A nanobody against a bacterial DUF2185 domain-containing protein

The starting design is a nanobody (VHH) that sits on a bacterial DUF2185 domain-containing protein mainly through its CDR2 loop, with CDR1, CDR3 and a little framework alongside.

Target sequence: MEENKLIPFTDAPDTAVITCCHVTDDGAPVLYVSHDEDDGMWQFLCGGEHSEDEARIVSLRYIYELDHSVGLLKDMPCGSYAERESPAEEWIVNG

Starting design: QVQLVESGGGSAQPGGSLRLSCAVSGSGFHVFYLGWFRQAPGKQRELVARILKFLRIINYADSVKGRFTISRDNGWNTVYLQSNSLKPEDSAVYYCNVGVIFPGSTELYDYWGQGTQVTVSS

Structure prediction before any mutation:
């Protein structure tokens, strides 16, 4: 039985999301977030250049626990994306 | 249930073109990647082209770069392969391939079409 922790997103905590190995393995901060228009998938990325083998699929809970500041984007509509230059900067939402 | 239906295969002359299509049907999943593999007699199945949800990255086999173009519709329901400047060595069965994620799981599952024959005359 899965144990649910509350997160600020309306999506369930066990929702699958896309990230990169730099975030999961290398301690890189999340600097780019998209909420995809076509299917509502969330992507939480380091903001650098990527190749296909760097993709990772994790739970939304995992990302939120790694970086609570992504919760500020909980209401970002599908088709939007957000960027910041560092964890100390505010998110800039586009879209 | 995920199902794949390929179309657009057939015969072509060298230098000709074919456009392959694959319809992805079913519900309750997210598409993570969508693309094409091919297999010639006596050879292993090889990647031709694939689009990933991850940053919309497109990956082509070296042997088709500049000649083939992969594309998709906005909803990830159809993938296309525009195959130009065809050569006899492009003759193979072409398979549509999709990777999906079901809600509540982070596991990736592969599905394959039954294949469509492409034959380029020598």
């Amino acid at each position: 039985m899965e144990e649910n922790k509350l997160i600020p997103f309306t999506d369930a905590p066990d929702t699958a999301v896309i990230t990169c190995c730099h975030v999961t393995d290398d301690g890189a901060p999340v600097l780019y977030v998209s909420h995809d228009e076509d299917d509502g998938m969330w992507q939480f990325l380091c903001g650098g250049e990527h190749s296909e083998d760097e993709a990772r699929i994790v739970s939304l809970r995992y990302i939120y626990e790694l970086d609570h500041s992504v919760g500020l984007l909980k209401d970002m509509p599908c088709g939007s994306y957000a960027e910041r230059e560092s964890p100390a900067e505010e998110w800039i939402v586009n879209g | 249930q995920v199902q794949l239906v390929e179309s657009g295969g057939g015969s072509a002359q060298p230098g000709g073109s074919l456009r392959l299509s694959c319809a992805v049907s079913g519900s309750g999943f997210h598409v993570f990647y969508l693309g094409w593999f091919r297999q010639a007699p006596g050879k292993q199945r090889e990647l031709v082209a694939r689009i990933l949800k991850f940053l919309r990255i497109i990956n082509y086999a070296d042997s088709v770069k500049g000649r083939f173009t992969i594309s998709r519709d906005n909803g990830w329901n159809t993938v296309y392969l525009q195959s130009n400047s065809l050569k006899p060595e492009d003759s193979a069965v072409y398979y549509c391939n999709v990777g999906v994620i079901f809600p509540g799981s982070t596991e990736l599952y592969d599905y394959w079409g039954q294949g469509t024959q492409v034959t380029v005359s020598s």

Numbering is sequential along each chain, not by an antibody scheme. CDR2 meets hydrophobic target residues such as I18 and L45, and the acids D36, D38, D39 and E52. CDR1 reaches target M41, while CDR3 rests on target I57 and V58. The binder has an I57 too, in CDR2.

All structures here are predicted, and each change in binding is computed from them rather than measured. Every round starts from the working design, the best so far, and its swaps are kept only if they rank better.

Q: What do R50->N and N59->H, both in CDR2, do together?

A: The design ranks worse. Binder R50's salt bridge to target E52 becomes a hydrogen bond, and H59 touches E52 without N59's hydrogen bond. Binder I57 also loses E52. Poorer pairing with this acid is the likely cost, though neither swap is isolated.

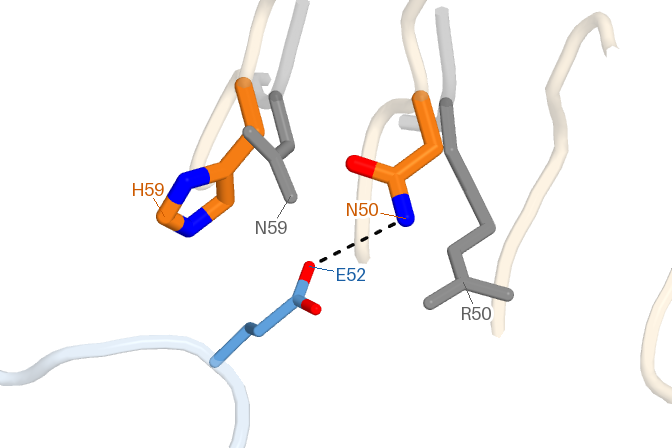
R50->N and N59->H beside target E52, with old side chains gray, new ones orange and target residues blue. Only one of the repeated predictions is pictured each time, with dashes for its possible hydrogen bonds; the discussion ignores those that don't recur across predictions.

Q: How does V31->R in CDR1 fare?

A: It ranks about the same. V31 has no lasting target contact, and arginine only grazes target D39, apparently too little for the opposite charges to matter. Framework W76 loses its hydrogen bond to target D38.

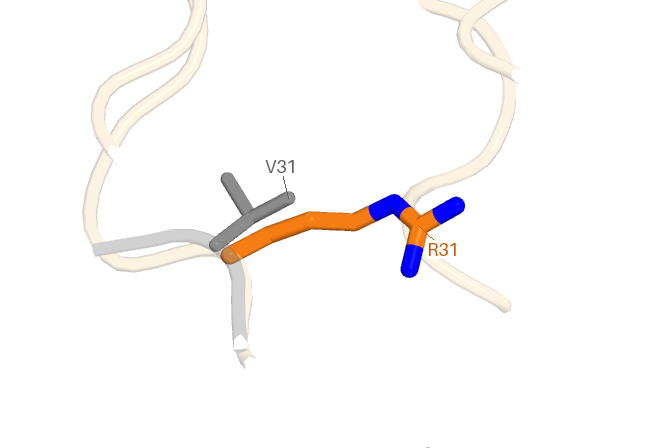
V31->R, with no target residue near enough to draw.

Q: What about T106->V in CDR3?

A: The ranking hardly moves. Valine, similar in size but nonpolar, keeps threonine's contacts with target I57 and V58 and adds A16, to no evident benefit.

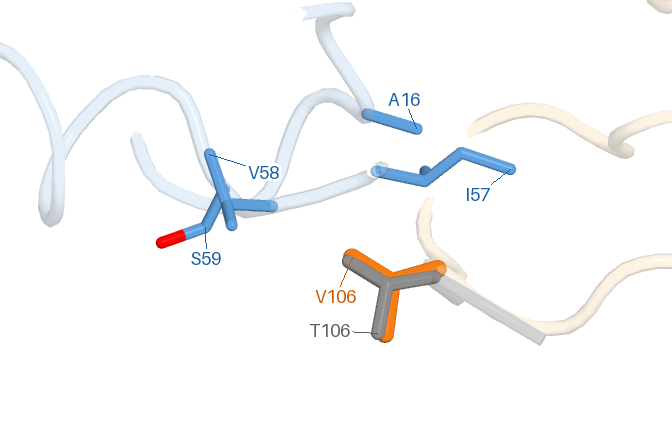
T106->V with target A16, I57, V58 and S59.

Q: What follows from F54->L with I57->H in CDR2?

A: This pair ranks worse. Binder F54 nestles among target I18, C20, L45, H50, E54 and A55, of which leucine keeps only L45, H50 and A55. Binder I57 lies against target H50, S51 and E52, whereas histidine merely brushes H50 and E52. Thinner packing at either position could be responsible, despite new CDR1 contacts.

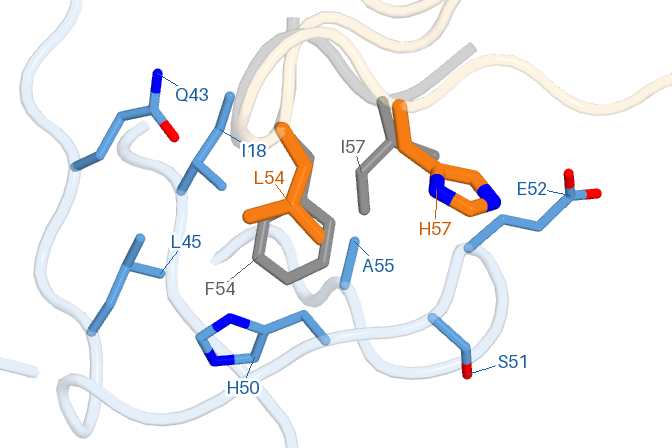
F54->L and I57->H among target I18, L45, H50, S51, E52 and A55.

Q: And F54->T on its own?

A: The result ranks worse. Threonine makes a backbone hydrogen bond to target Q43 but retains only I18 from the ring's contacts. Neighboring binder K53 also loses target I18 and its salt bridge to D36. A small polar side chain seems unable to fill this largely hydrophobic site.

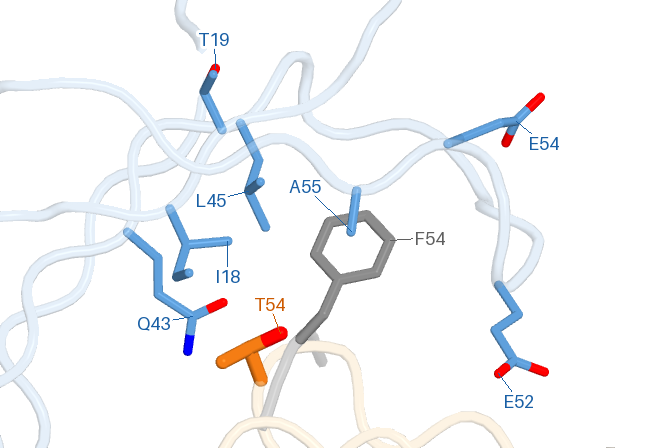
F54->T with target I18, Q43, L45, E54 and A55.

Q: Where does H30->N in CDR1 land?

A: It comes out about level. Asparagine stays against target M41 but gives up histidine's packing and hydrogen bond with D39, suggesting that this link is dispensable.

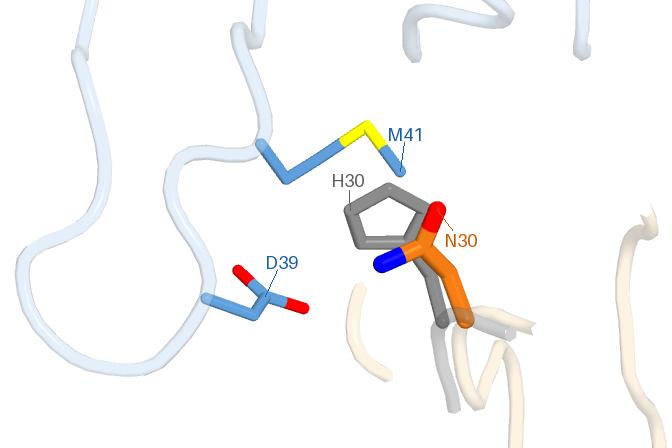
H30->N beside target D39 and M41.

Q: What happens with I57->N and N59->Y in CDR2?

A: Together they rank worse. N57 only skims target H50 and E52, where isoleucine packs closely, and Y59 has no stable contact to replace N59's hydrogen bond to E52. Either loss may account for the drop.

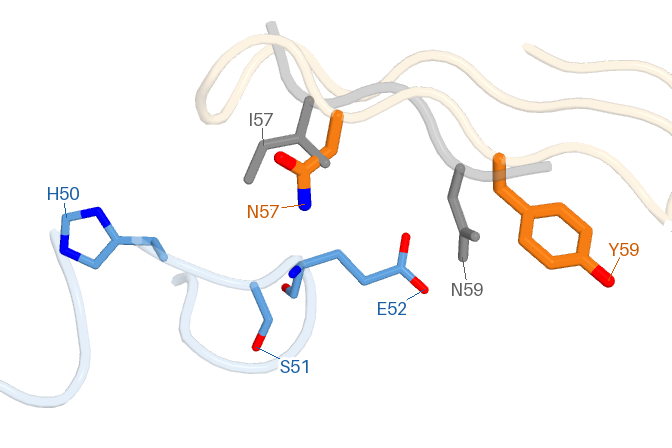
I57->N and N59->Y near target H50, S51 and E52.

Q: How do V31->P in CDR1 and L52->S in CDR2 compare with the working design?

A: They roughly tie with it. Position 31 remains off the interface, and serine touches target E52 as leucine does, so the larger side chain appears unnecessary. Nearby, binder F54 gains packing against E52 while N59 loses it.

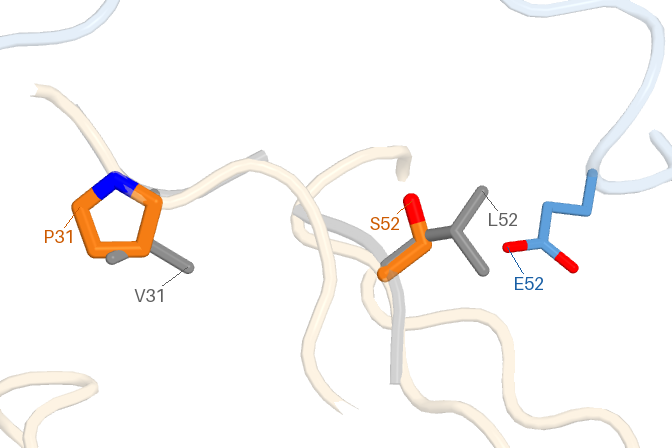
V31->P and L52->S, shown with target E52.

Q: What comes of N59->H in CDR2 with T106->K in CDR3?

A: The combination ranks worse. H59 loses the hydrogen bond to target E52 and scarcely reaches it, while K106 keeps threonine's contacts with target I57 and V58. That points toward position 59, but lysine's part cannot be excluded.

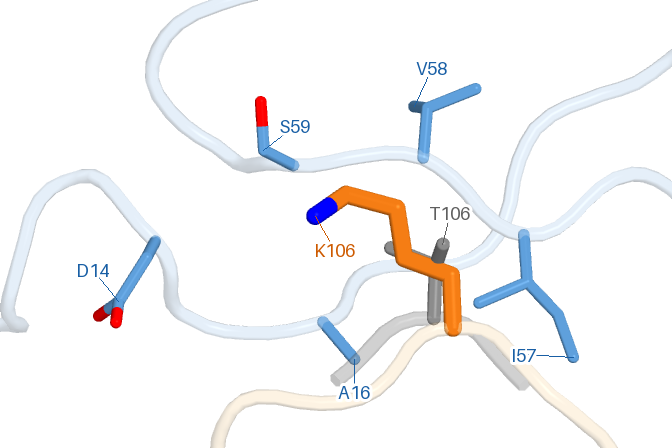
T106->K with target D14, A16, I57, V58 and S59.

Q: What does L55->I do in CDR2?

A: The rank is essentially unchanged. Isoleucine, leucine's equally hydrophobic isomer, preserves both the backbone hydrogen bond to target Q43 and the packing against L45 and H50.

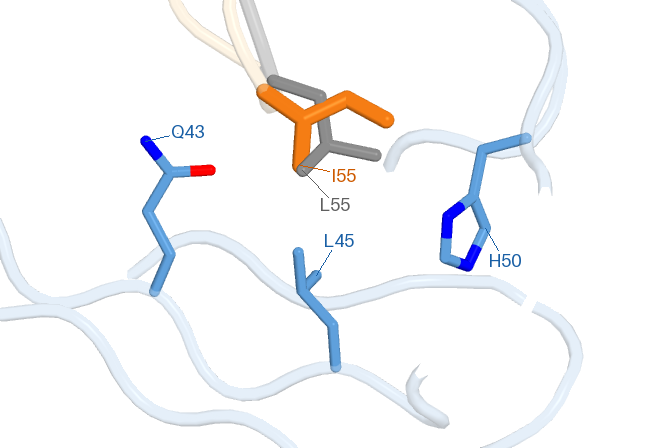
L55->I beside target Q43, L45 and H50.

Q: How about L108->V in CDR3?

A: This round is about even. The shorter valine nearly loses leucine's contact with target I57, which suggests that position 108 contributes little.

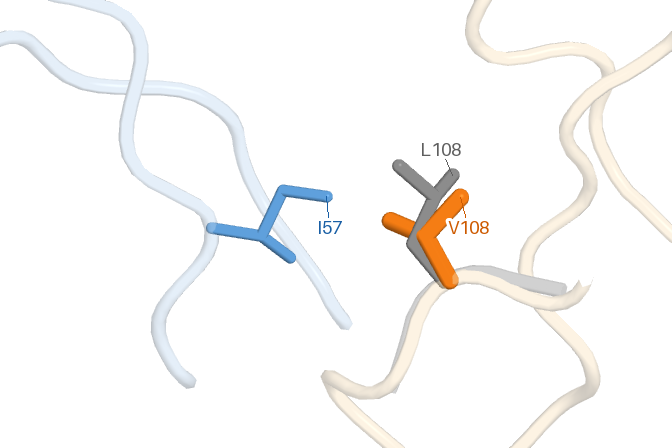
L108->V next to target I57.

Q: What is the effect of L52->A with I57->P in CDR2?

A: The design ranks far worse. Originally both residues touch target E52, and binder I57 also meets H50 and S51. The variant cannot be placed reliably on the target, so there are no new contacts to interpret. Proline restricts the backbone and lacks an amide hydrogen, so it may distort CDR2, but this is conjecture.

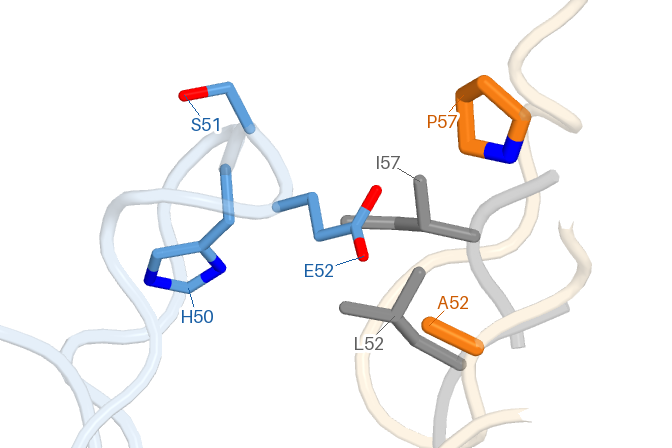
L52->A and I57->P with target H50, S51 and E52.

Q: How do F32->G in CDR1 and F54->W in CDR2 fare?

A: They rank far worse. Glycine loses F32's contacts with target I18 and I57. Tryptophan meets target I18, A55 and I57 but leaves C20, L45, H50 and E54. Binder K53 also loses packing and its backbone hydrogen bond to target Q43. The larger ring may unseat CDR2 while glycine leaves a gap, though their shares are unknown.

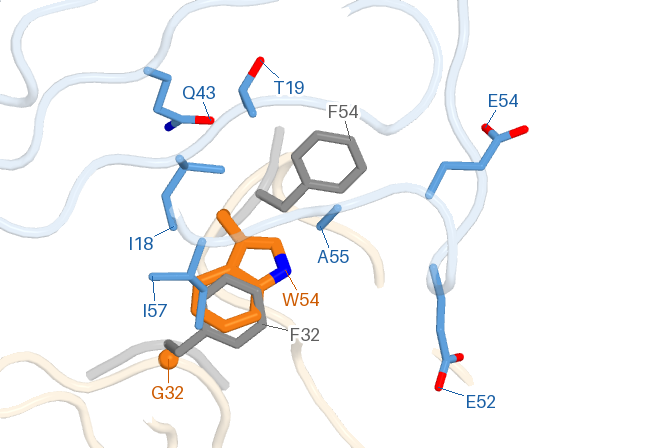
F32->G and F54->W among target I18, Q43, E54, A55 and I57.

Q: Where does L55->D in CDR2 land?

A: It ranks better and becomes the working design. Aspartate keeps the backbone hydrogen bond to target Q43 and the packing against L45 and H50, and adds a hydrogen bond to H50. Neither leucine's nor isoleucine's side chain can form that bond, so it plausibly contributes. Elsewhere, binder F32 gains target A55, and F54 picks up target E52 as binder I57 loses it.

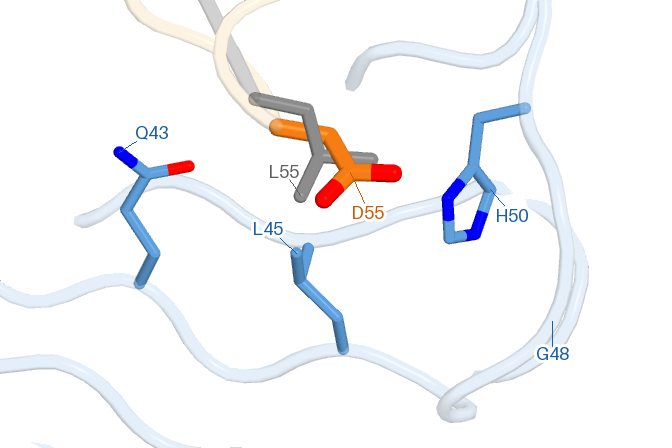
L55->D with target Q43, L45, G48 and H50.

Q: What does D55->N do at the same position?

A: Asparagine ranks worse, so D55 stays. The hydrogen bonds to target Q43 and H50 survive, as does contact with L45, but packing against H50 goes. A hydrogen bond alone therefore seems insufficient, and aspartate's charge or its fit against the histidine probably matters.

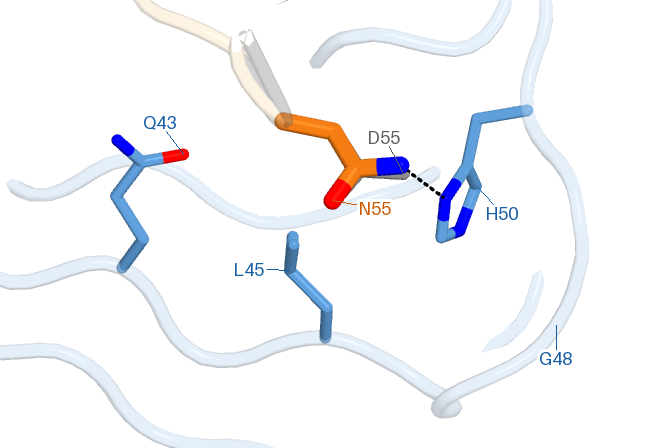
D55->N with target Q43, L45, G48 and H50.

Q: What follows from F32->I in CDR1 with T106->Y in CDR3?

A: The pair ranks better, and both swaps join the working design. Tyrosine keeps target I57 and V58, adds A16 and S59, and hydrogen-bonds to the backbone of D14. Position 32 trades target I18, A55 and I57 for M41, which binder I101 now touches too. The gain comes despite losses that include binder K53's salt bridge to target D36 and W76's hydrogen bond to D38. Tyrosine's broad ring and polar tip offer a plausible explanation, but neither swap is tested alone.

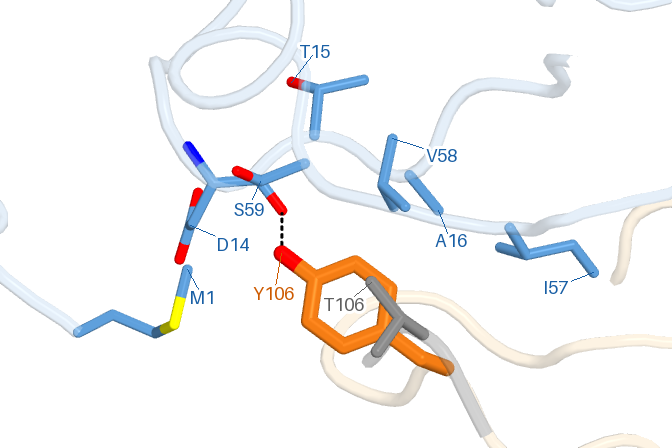
T106->Y among target D14, A16, I57, V58 and S59.

Q: How does S105->T in CDR3 fare?

A: It ranks much the same and is not kept. Serine and threonine both just brush target A16, so the added methyl group appears to find little to do.

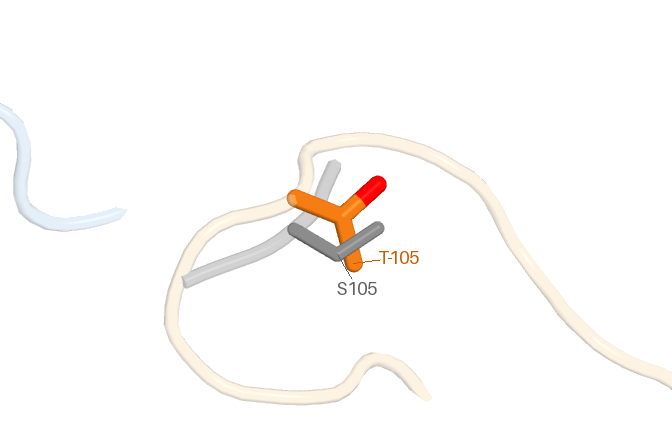
S105->T, with no target residue near enough to draw.

The best design overall carries F32->I, L55->D and T106->Y. It ranks far better than the start, and its interface is predicted with confidence.

Final design: QVQLVESGGGSAQPGGSLRLSCAVSGSGFHVIYLGWFRQAPGKQRELVARILKFDRIINYADSVKGRFTISRDNGWNTVYLQSNSLKPEDSAVYYCNVGVIFPGSYELYDYWGQGTQVTVSS

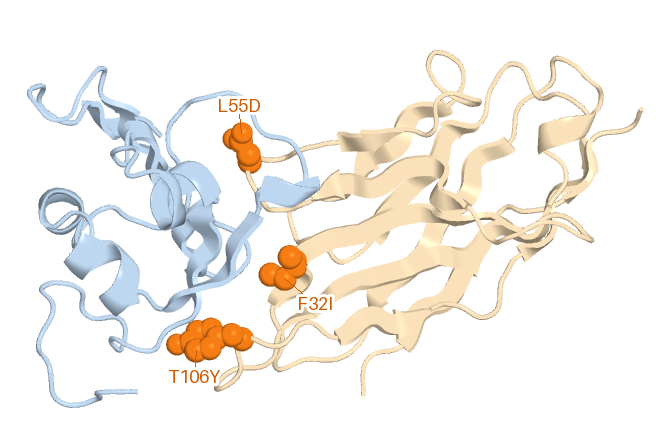
The final complex, with the target pale blue, the binder pale orange and side chains that differ from the start as orange spheres.

For this target, the predictions favor an interface centered on CDR2. Binder position 54 prefers phenylalanine, which fits among target I18, C20, L45 and A55, and position 55 prefers aspartate beside target H50. Binder I57 supplies packing against target H50 and S51, while R50 and N59 give target E52 a positive charge and a hydrogen-bond donor. Binder K53 and R56 pair with the acidic patch of D36, D38 and D39, although neither is varied.

Outside CDR2, the predictions favor tyrosine at 106, reaching the backbone of target D14, together with isoleucine at 32 against target M41. Binder positions 30, 31, 105 and 108 tolerate the swaps tried, and 52 tolerates serine.

For stronger predicted binding, avoid threonine at 54 and replacing D55 with asparagine. Leucine or tryptophan at 54, glycine at 32, alanine at 52, lysine at 106 and the replacements of binder R50, I57 and N59 also appear in designs that rank worse, but only in paired swaps, so their individual costs remain uncertain.